# Sequence changes in a minibinder against uroporphyrinogen-III synthase

The target was uroporphyrinogen-III synthase from Acidianus.

Target sequence: MKILFLRPEGSKIPIIPNHEVINIPLFKPVCIEYDNKKIQEYQSIAFTSINAVKCFNDFDKIQNKKVFSIGESTFNELKSKGIISEFPDNYDSINLAYLILHEKVKSVVAIRSKKASRDMSNILSKEINYDEIYDYDLVLDKENIIKAIELLNCKVDIVVLSSSEIAKTVADYLKNDCYKIISIGPMTTKTLSQIRSDIHVYQSRKYDIDGIVELINEIARV

Starting binder sequence: MSDVEFTPEQLEVLADAVADAYFTFGDMDPAEFLEDFRESDALAYFAEETGVSEEDAYEEIKRYVRRNAGDGPMADVNFSDRSYLEDR

This is the structural model for those sequences.
Amino acid sequence: MKILFLRPEGSKIPIIPNHEVINIPLFKPVCIEYDNKKIQEYQSIAFTSINAVKCFNDFDKIQNKKVFSIGESTFNELKSKGIISEFPDNYDSINLAYLILHEKVKSVVAIRSKKASRDMSNILSKEINYDEIYDYDLVLDKENIIKAIELLNCKVDIVVLSSSEIAKTVADYLKNDCYKIISIGPMTTKTLSQIRSDIHVYQSRKYDIDGIVELINEIARV
Amino acid sequence: MSDVEFTPEQLEVLADAVADAYFTFGDMDPAEFLEDFRESDALAYFAEETGVSEEDAYEEIKRYVRRNAGDGPMADVNFSDRSYLEDR
Repeated sequence: MKILFLRPEGSKIPIIPNHEVINIPLFKPVCIEYDNKKIQEYQSIAFTSINAVKCFNDFDKIQNKKVFSIGESTFNELKSKGIISEFPDNYDSINLAYLILHEKVKSVVAIRSKKASRDMSNILSKEINYDEIYDYDLVLDKENIIKAIELLNCKVDIVVLSSSEIAKTVADYLKNDCYKIISIGPMTTKTLSQIRSDIHVYQSRKYDIDGIVELINEIARV
Repeated sequence: MSDVEFTPEQLEVLADAVADAYFTFGDMDPAEFLEDFRESDALAYFAEETGVSEEDAYEEIKRYVRRNAGDGPMADVNFSDRSYLEDR
């Protein structure tokens, strides 16, 4: 069978024996242009994601700064760029903020997603000179949505909706009569049913890729 | 520490919401995931479905992610793991 996944770029995609698995990412990280003049004003810098590091263009301005990362994966990405950073024992923005305070730096600029929460700023702005730069966002891939729509026109045997956002994005293009539709879980099923009441969905029992593969194997048993 | 006690049904909705957000965002550090989750439709969905405030919901989700991901990437989380219901 041909099985369509619509997971983000870089996601782990299952290998399912005797079936063709196709992944068309609907969303991609995009680098956002930012004001790099702020960077020189801050003693230290913090990176809160791998994508924040990948979209950063001013490594020449931070060679002599104290560098923080939110976790080990972000630390490793910075290390690949020749930058050693310090990260908290527990990987979250609140623990990163407390690590920064423990190091007693006078100022920090954080390089973050456009969707970053206010928790880090709420802690740090009370105590030090703190600012944020947003250098990436997650956006719809216009070219890939066209490719997905072509496949959704009865060119596959199974469509996997691995999130409610994916379901919303493709709902209007789904067919109800030429393939089976699998959802990751109840939130995805509910989201689709609110847009397309005419579509039957096979819902995963485990809310993970293993649960989706189990359903694919059950469907394929024939 | 929150004094809110979630029913098994509410914890099922929590697991669904966390998985939905993970499969929307992709692989990331647990801390980046929690940042994106705080402003997500998945947190709002959990709060709406259970009648729990978003603040209480977010605290429970931080506990769930830390228990299941630890220091590793979100790709290692077993969203079918209900053992934290026993440890609550």

All structures and effects described here were predicted by computation, and none was measured in the laboratory.

(1) The binder mutant A17->V/Y22->Q/T24->Y was predicted to be neutral, so the starting design remained the incumbent. In helix 1, position 24 exchanged a hydrogen bond to target S163 and packing on target E165 for packing on target L138. Positions 17 and 22 only grazed the target before and after.

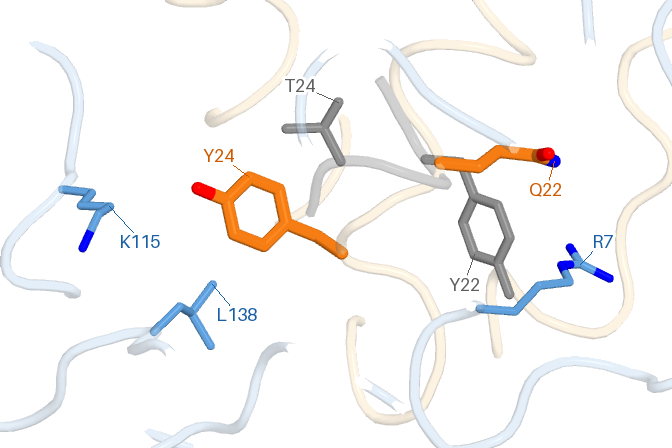
T24->Y and Y22->Q near target R7, K115 and L138, with the old binder laid onto the new pose (old side chains gray, new orange, target residues blue). These views use one predicted model apiece and draw its polar contacts as dashes; the description keeps to bonds found in a majority of the models.

(2) A31->D, in helix 2, was predicted to impair binding and was discarded. The alanine had rested against target I70 and Y91, with a backbone hydrogen bond to the latter. The mutant could not be placed reliably, but a carboxylate plausibly suited this largely nonpolar patch poorly.

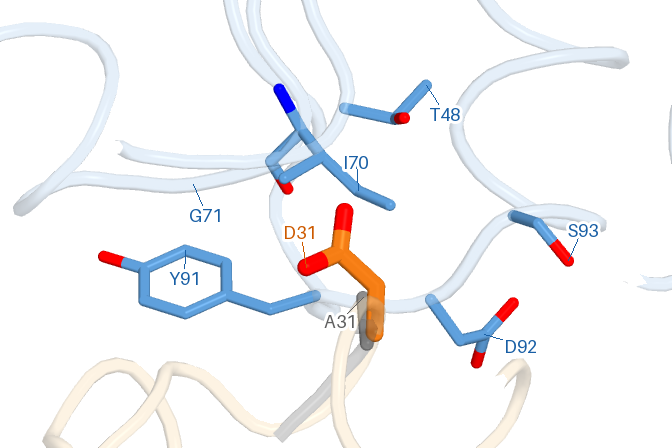
A31->D laid onto the earlier design's pose, near target I70, Y91 and D92.

(3) The loop changes N78->Y/S80->T were predicted to be neutral and were not kept. Binder S80 had packed against target K206 and hydrogen-bonded to target D208, whereas neither new residue made a persistent contact. Those interactions therefore appeared dispensable.

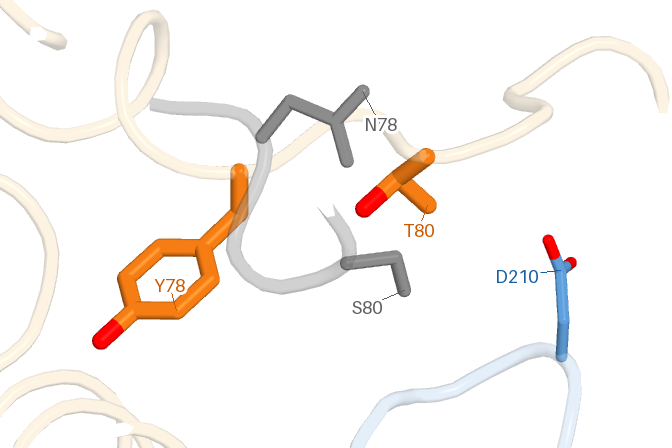
N78->Y and S80->T near target D210, with the old binder laid onto the new pose.

(4) E35->D, in helix 2, was predicted to improve binding and became the incumbent. Both acids formed a salt bridge with target R112 and hydrogen bonds with target S93 and S117, so these contacts did not explain the gain. The shorter side chain may have seated the helix better, as a salt bridge appeared between binder K62 and target D92.

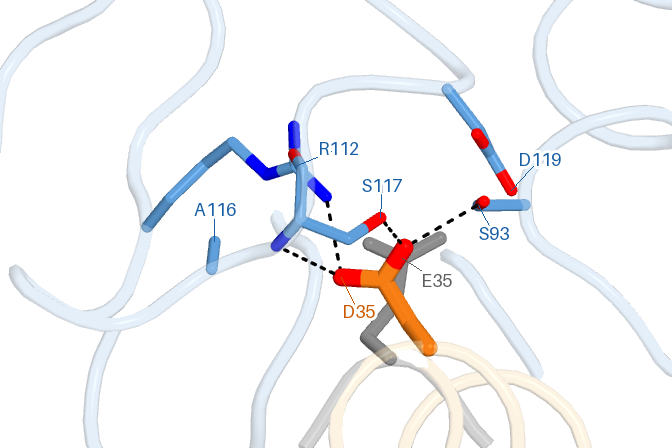
E35->D with target S93, R112 and S117.

(5) A15->V/R82->L was predicted to be beneficial, and both changes were carried forward. In helix 1, valine packed against target Y207, which alanine had scarcely reached, and binder A19 regained contact with the same residue. Position 82 in helix 5 stayed marginal. Better nonpolar coverage of the tyrosine was a plausible cause, although neither change was tested alone.

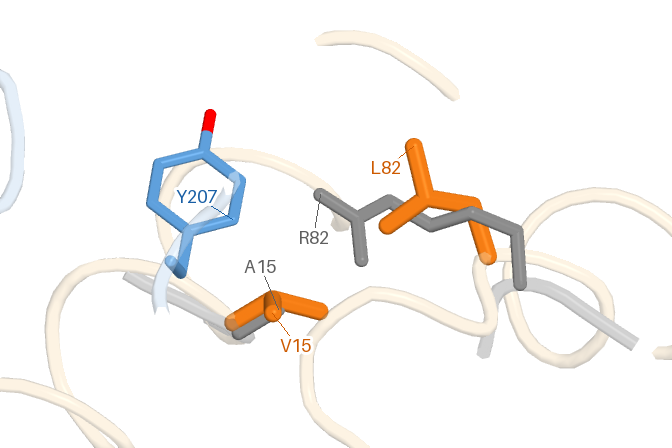
A15->V and R82->L with target Y207.

(6) R66->Q, in helix 4, was predicted to be deleterious, and the incumbent stood. Glutamine still lay against target Y91 but, being uncharged, lost the salt bridge to target D92, which probably contributed to the decline. Binder F79 also lost contact with target Y207.

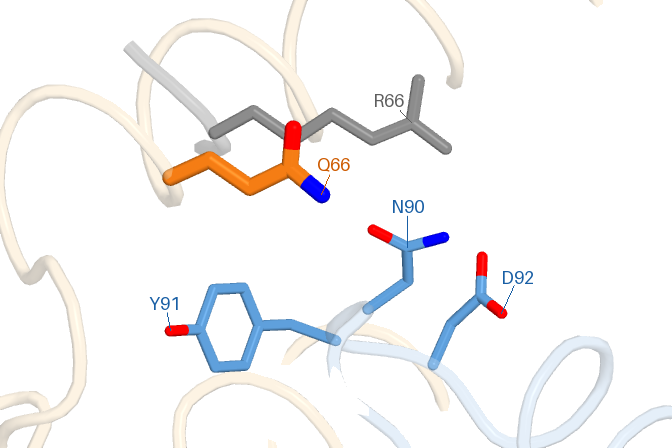
R66->Q with target N90, Y91 and D92.

(7) The mutant D36->L/R66->Q/R67->H was predicted to improve binding and replaced the incumbent. In helix 2, L36 packed against target K115, where aspartate had made no stable contact, and binder D35 gained a backbone hydrogen bond with target S117. Q66 now hydrogen-bonded to target N90, while position 67 remained uninvolved. Because R66->Q alone had been unfavorable, the accompanying changes apparently outweighed or altered its effect.

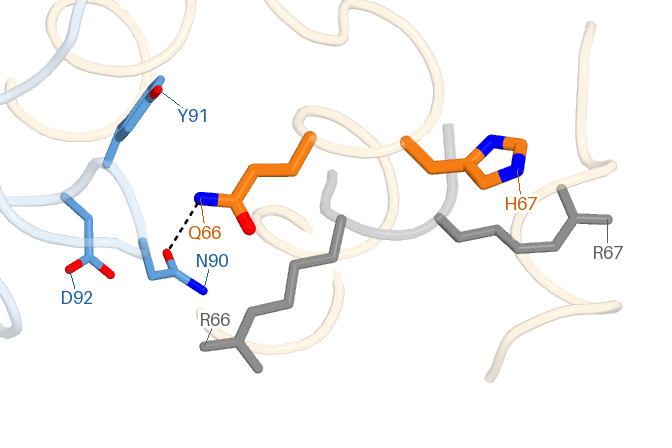
R66->Q and R67->H with target N90, Y91 and D92.

(8) D29->E/L85->F was predicted to be beneficial and was adopted. Loop residue 29 kept its packing on target I50, gave up that on target S73, and gained a hydrogen bond to the I50 backbone, perhaps through its longer reach. Position 85 in helix 5 had no lasting target contact in either form, but the two effects were not separated.

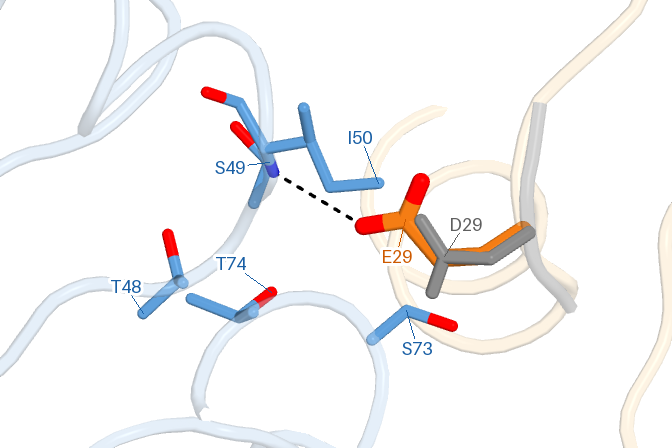
D29->E with target S49, I50 and S73.

(9) A42->I/E49->W, in helix 3, was predicted to impair binding severely and was rejected. Tryptophan replaced a salt bridge to target K190 with packing on target P186 and M187, and isoleucine maintained contact with M187. Binder E12 also lost its hydrogen bond to target Y207. The lost charge pair, the added bulk or both could have been responsible.

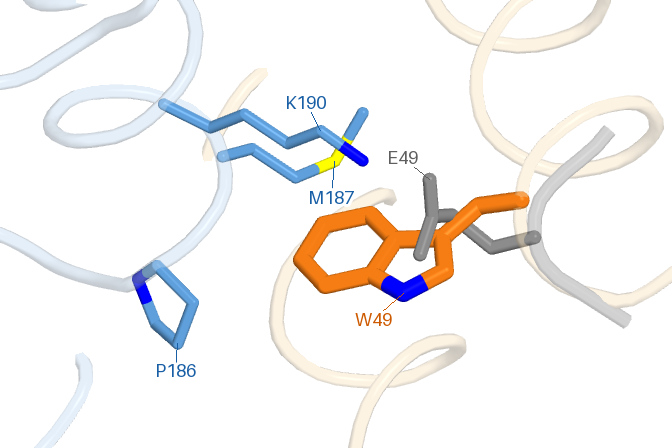
E49->W with target P186, M187 and K190.

(10) For A42->G the predicted effect was neutral, and alanine was retained. Glycine withdrew most of the contact with target M187, suggesting that the methyl group contributed little there.

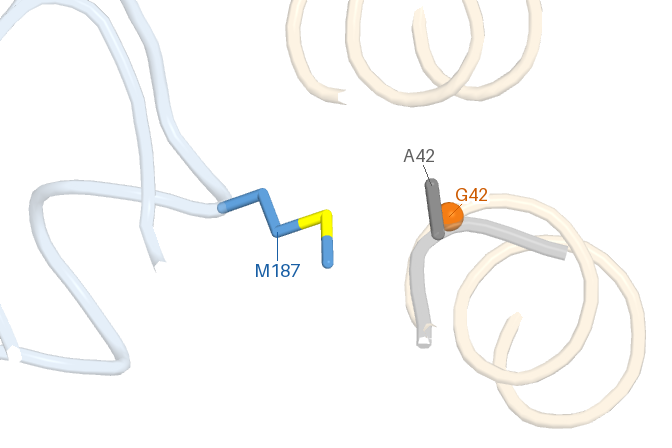
A42->G with target M187.

(11) F25->L/E32->D/L36->D was predicted to be deleterious and was dropped. Packing of position 25 (helix 1) on target L138 and of position 36 on target K115 largely disappeared. In helix 2, the shorter D32 kept a hydrogen bond to target Y136 but lost the one to target N51. Each change thinned the interface, so none could be singled out.

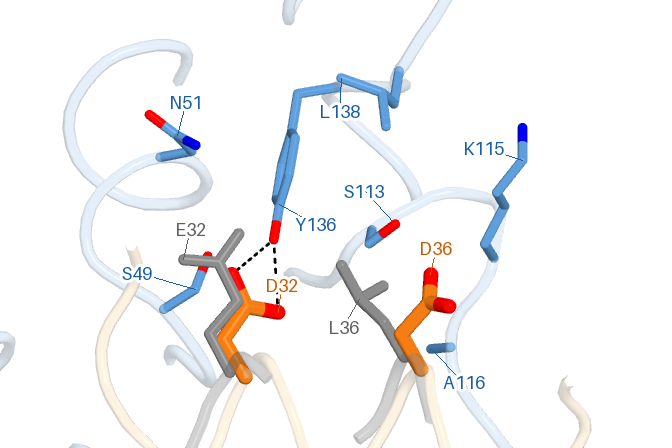
E32->D and L36->D with target S49, N51, K115 and Y136.

(12) T24->E/D35->R/Y45->S was predicted to be strongly deleterious, leaving the incumbent in place. No reliable complex was obtained, so only the former contacts offered clues. The changes would have put an acid beside target E165 and a base beside target R112, and removed a helix 3 aromatic ring from target M187. Any of these could have disrupted docking.

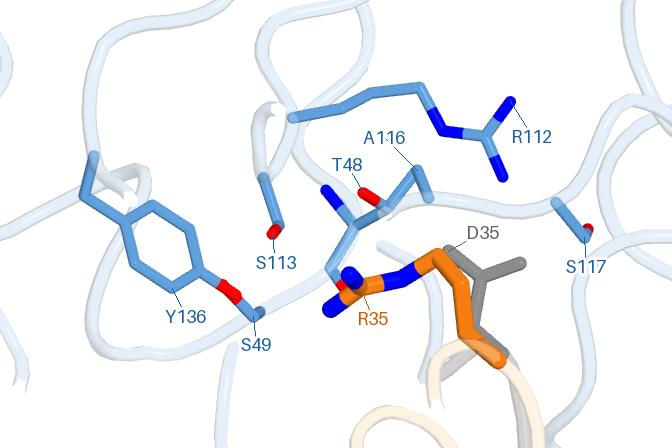
D35->R laid onto the earlier design's pose, near target R112, A116 and S117.

(13) A31->D/A42->G/Q66->R was predicted to impair binding and was not retained. D31 still lay against target I70 and Y91, while R66 hydrogen-bonded to the Y91 backbone without recovering its salt bridge to target D92. G42 again scarcely reached target M187. The earlier single mutants made A31->D the likeliest cause, although a contribution from the other changes was not excluded.

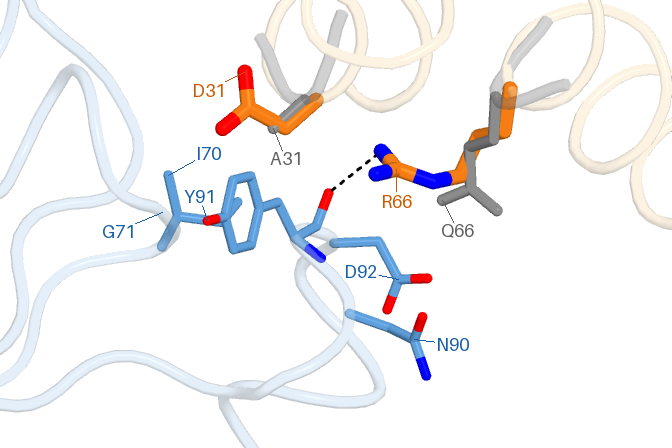
A31->D and Q66->R with target I70, N90, Y91 and D92.

(14) E39->D/K62->Q was predicted to leave binding essentially unchanged and was not adopted. In helix 2, D39 preserved the salt bridge to target R118 and added a hydrogen bond to its backbone. In helix 4, Q62 traded the salt bridge with target D92 for a hydrogen bond to the target Y91 backbone. Gains and losses may have balanced.

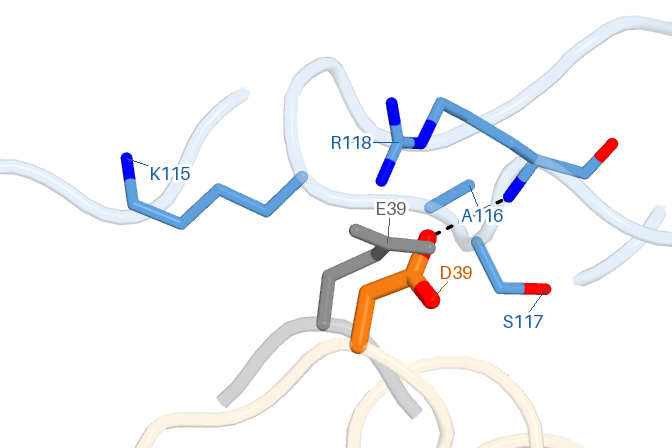
E39->D with target S117 and R118.

(15) A19->I/D35->R was predicted to impair binding greatly and was discarded. I19, in helix 1, gained packing on target I184 and Y207. R35, however, lost the salt bridge to target R112 and the hydrogen bonds to target S117, bonding instead to the target K115 backbone. Both mutants containing R35 fared very poorly, consistent with repulsion from R112, though this change was never isolated.

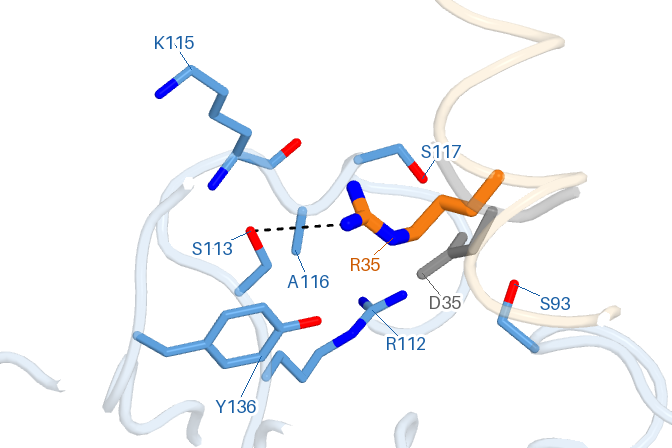
D35->R with target R112, K115, A116 and S117.

(16) V15->R/D35->E/H67->R was predicted to be deleterious and was rejected. R15 still packed against target Y207, and position 67 stayed out of steady contact. E35 kept the salt bridge to target R112 but lost packing on target A116 and the backbone-to-backbone bond with target S117. This agreed with the preference for aspartate in mutant 4, although the other changes may also have mattered.

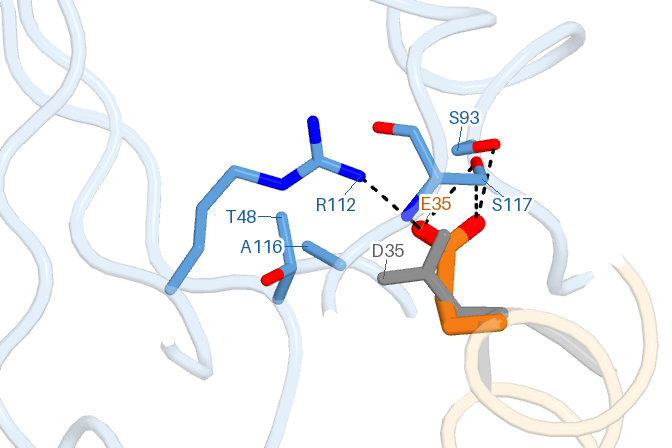
D35->E with target S93, R112, A116 and S117.

The best design overall was mutant 8, which carried A15->V/D29->E/E35->D/D36->L/R66->Q/R67->H/R82->L/L85->F. It was predicted to bind far better than the starting design, with a confidently modelled interface.

Final binder sequence: MSDVEFTPEQLEVLVDAVADAYFTFGDMEPAEFLDLFRESDALAYFAEETGVSEEDAYEEIKRYVQHNAGDGPMADVNFSDLSYFEDR

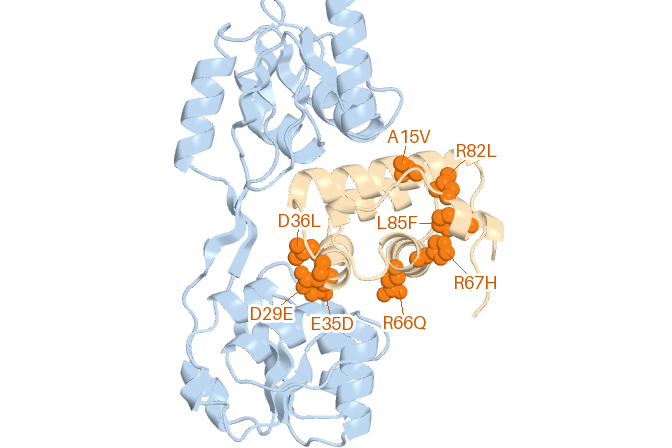
The final complex, with the target pale blue, the binder pale orange and side chains that differ from the start as orange spheres.

Taken together, the predictions favored an interface carried mainly by binder helices 1 and 2. The clearest preferences were for a short acid at position 35, facing target R112 and S117, and for alanine over aspartate at position 31, against target I70 and Y91. Combined changes gave less direct support to nonpolar binder residues V15, F25 and L36, on target Y207, L138 and K115 respectively. The same held for glutamates at binder positions 29, 32 and 49, reaching the target's I50 backbone, N51 and K190. Binder D16, D20 and F23 made extensive contacts but were never varied.

The predictions disfavored aspartate at position 31, glutamine at position 66 as a lone change, and combinations that placed arginine at position 35 or bulky residues at positions 42 and 49. Additional packing did not rescue mutants that lost the salt bridge to target R112 or K190, so the favored pattern was modest nonpolar contact added around these intact charge pairs.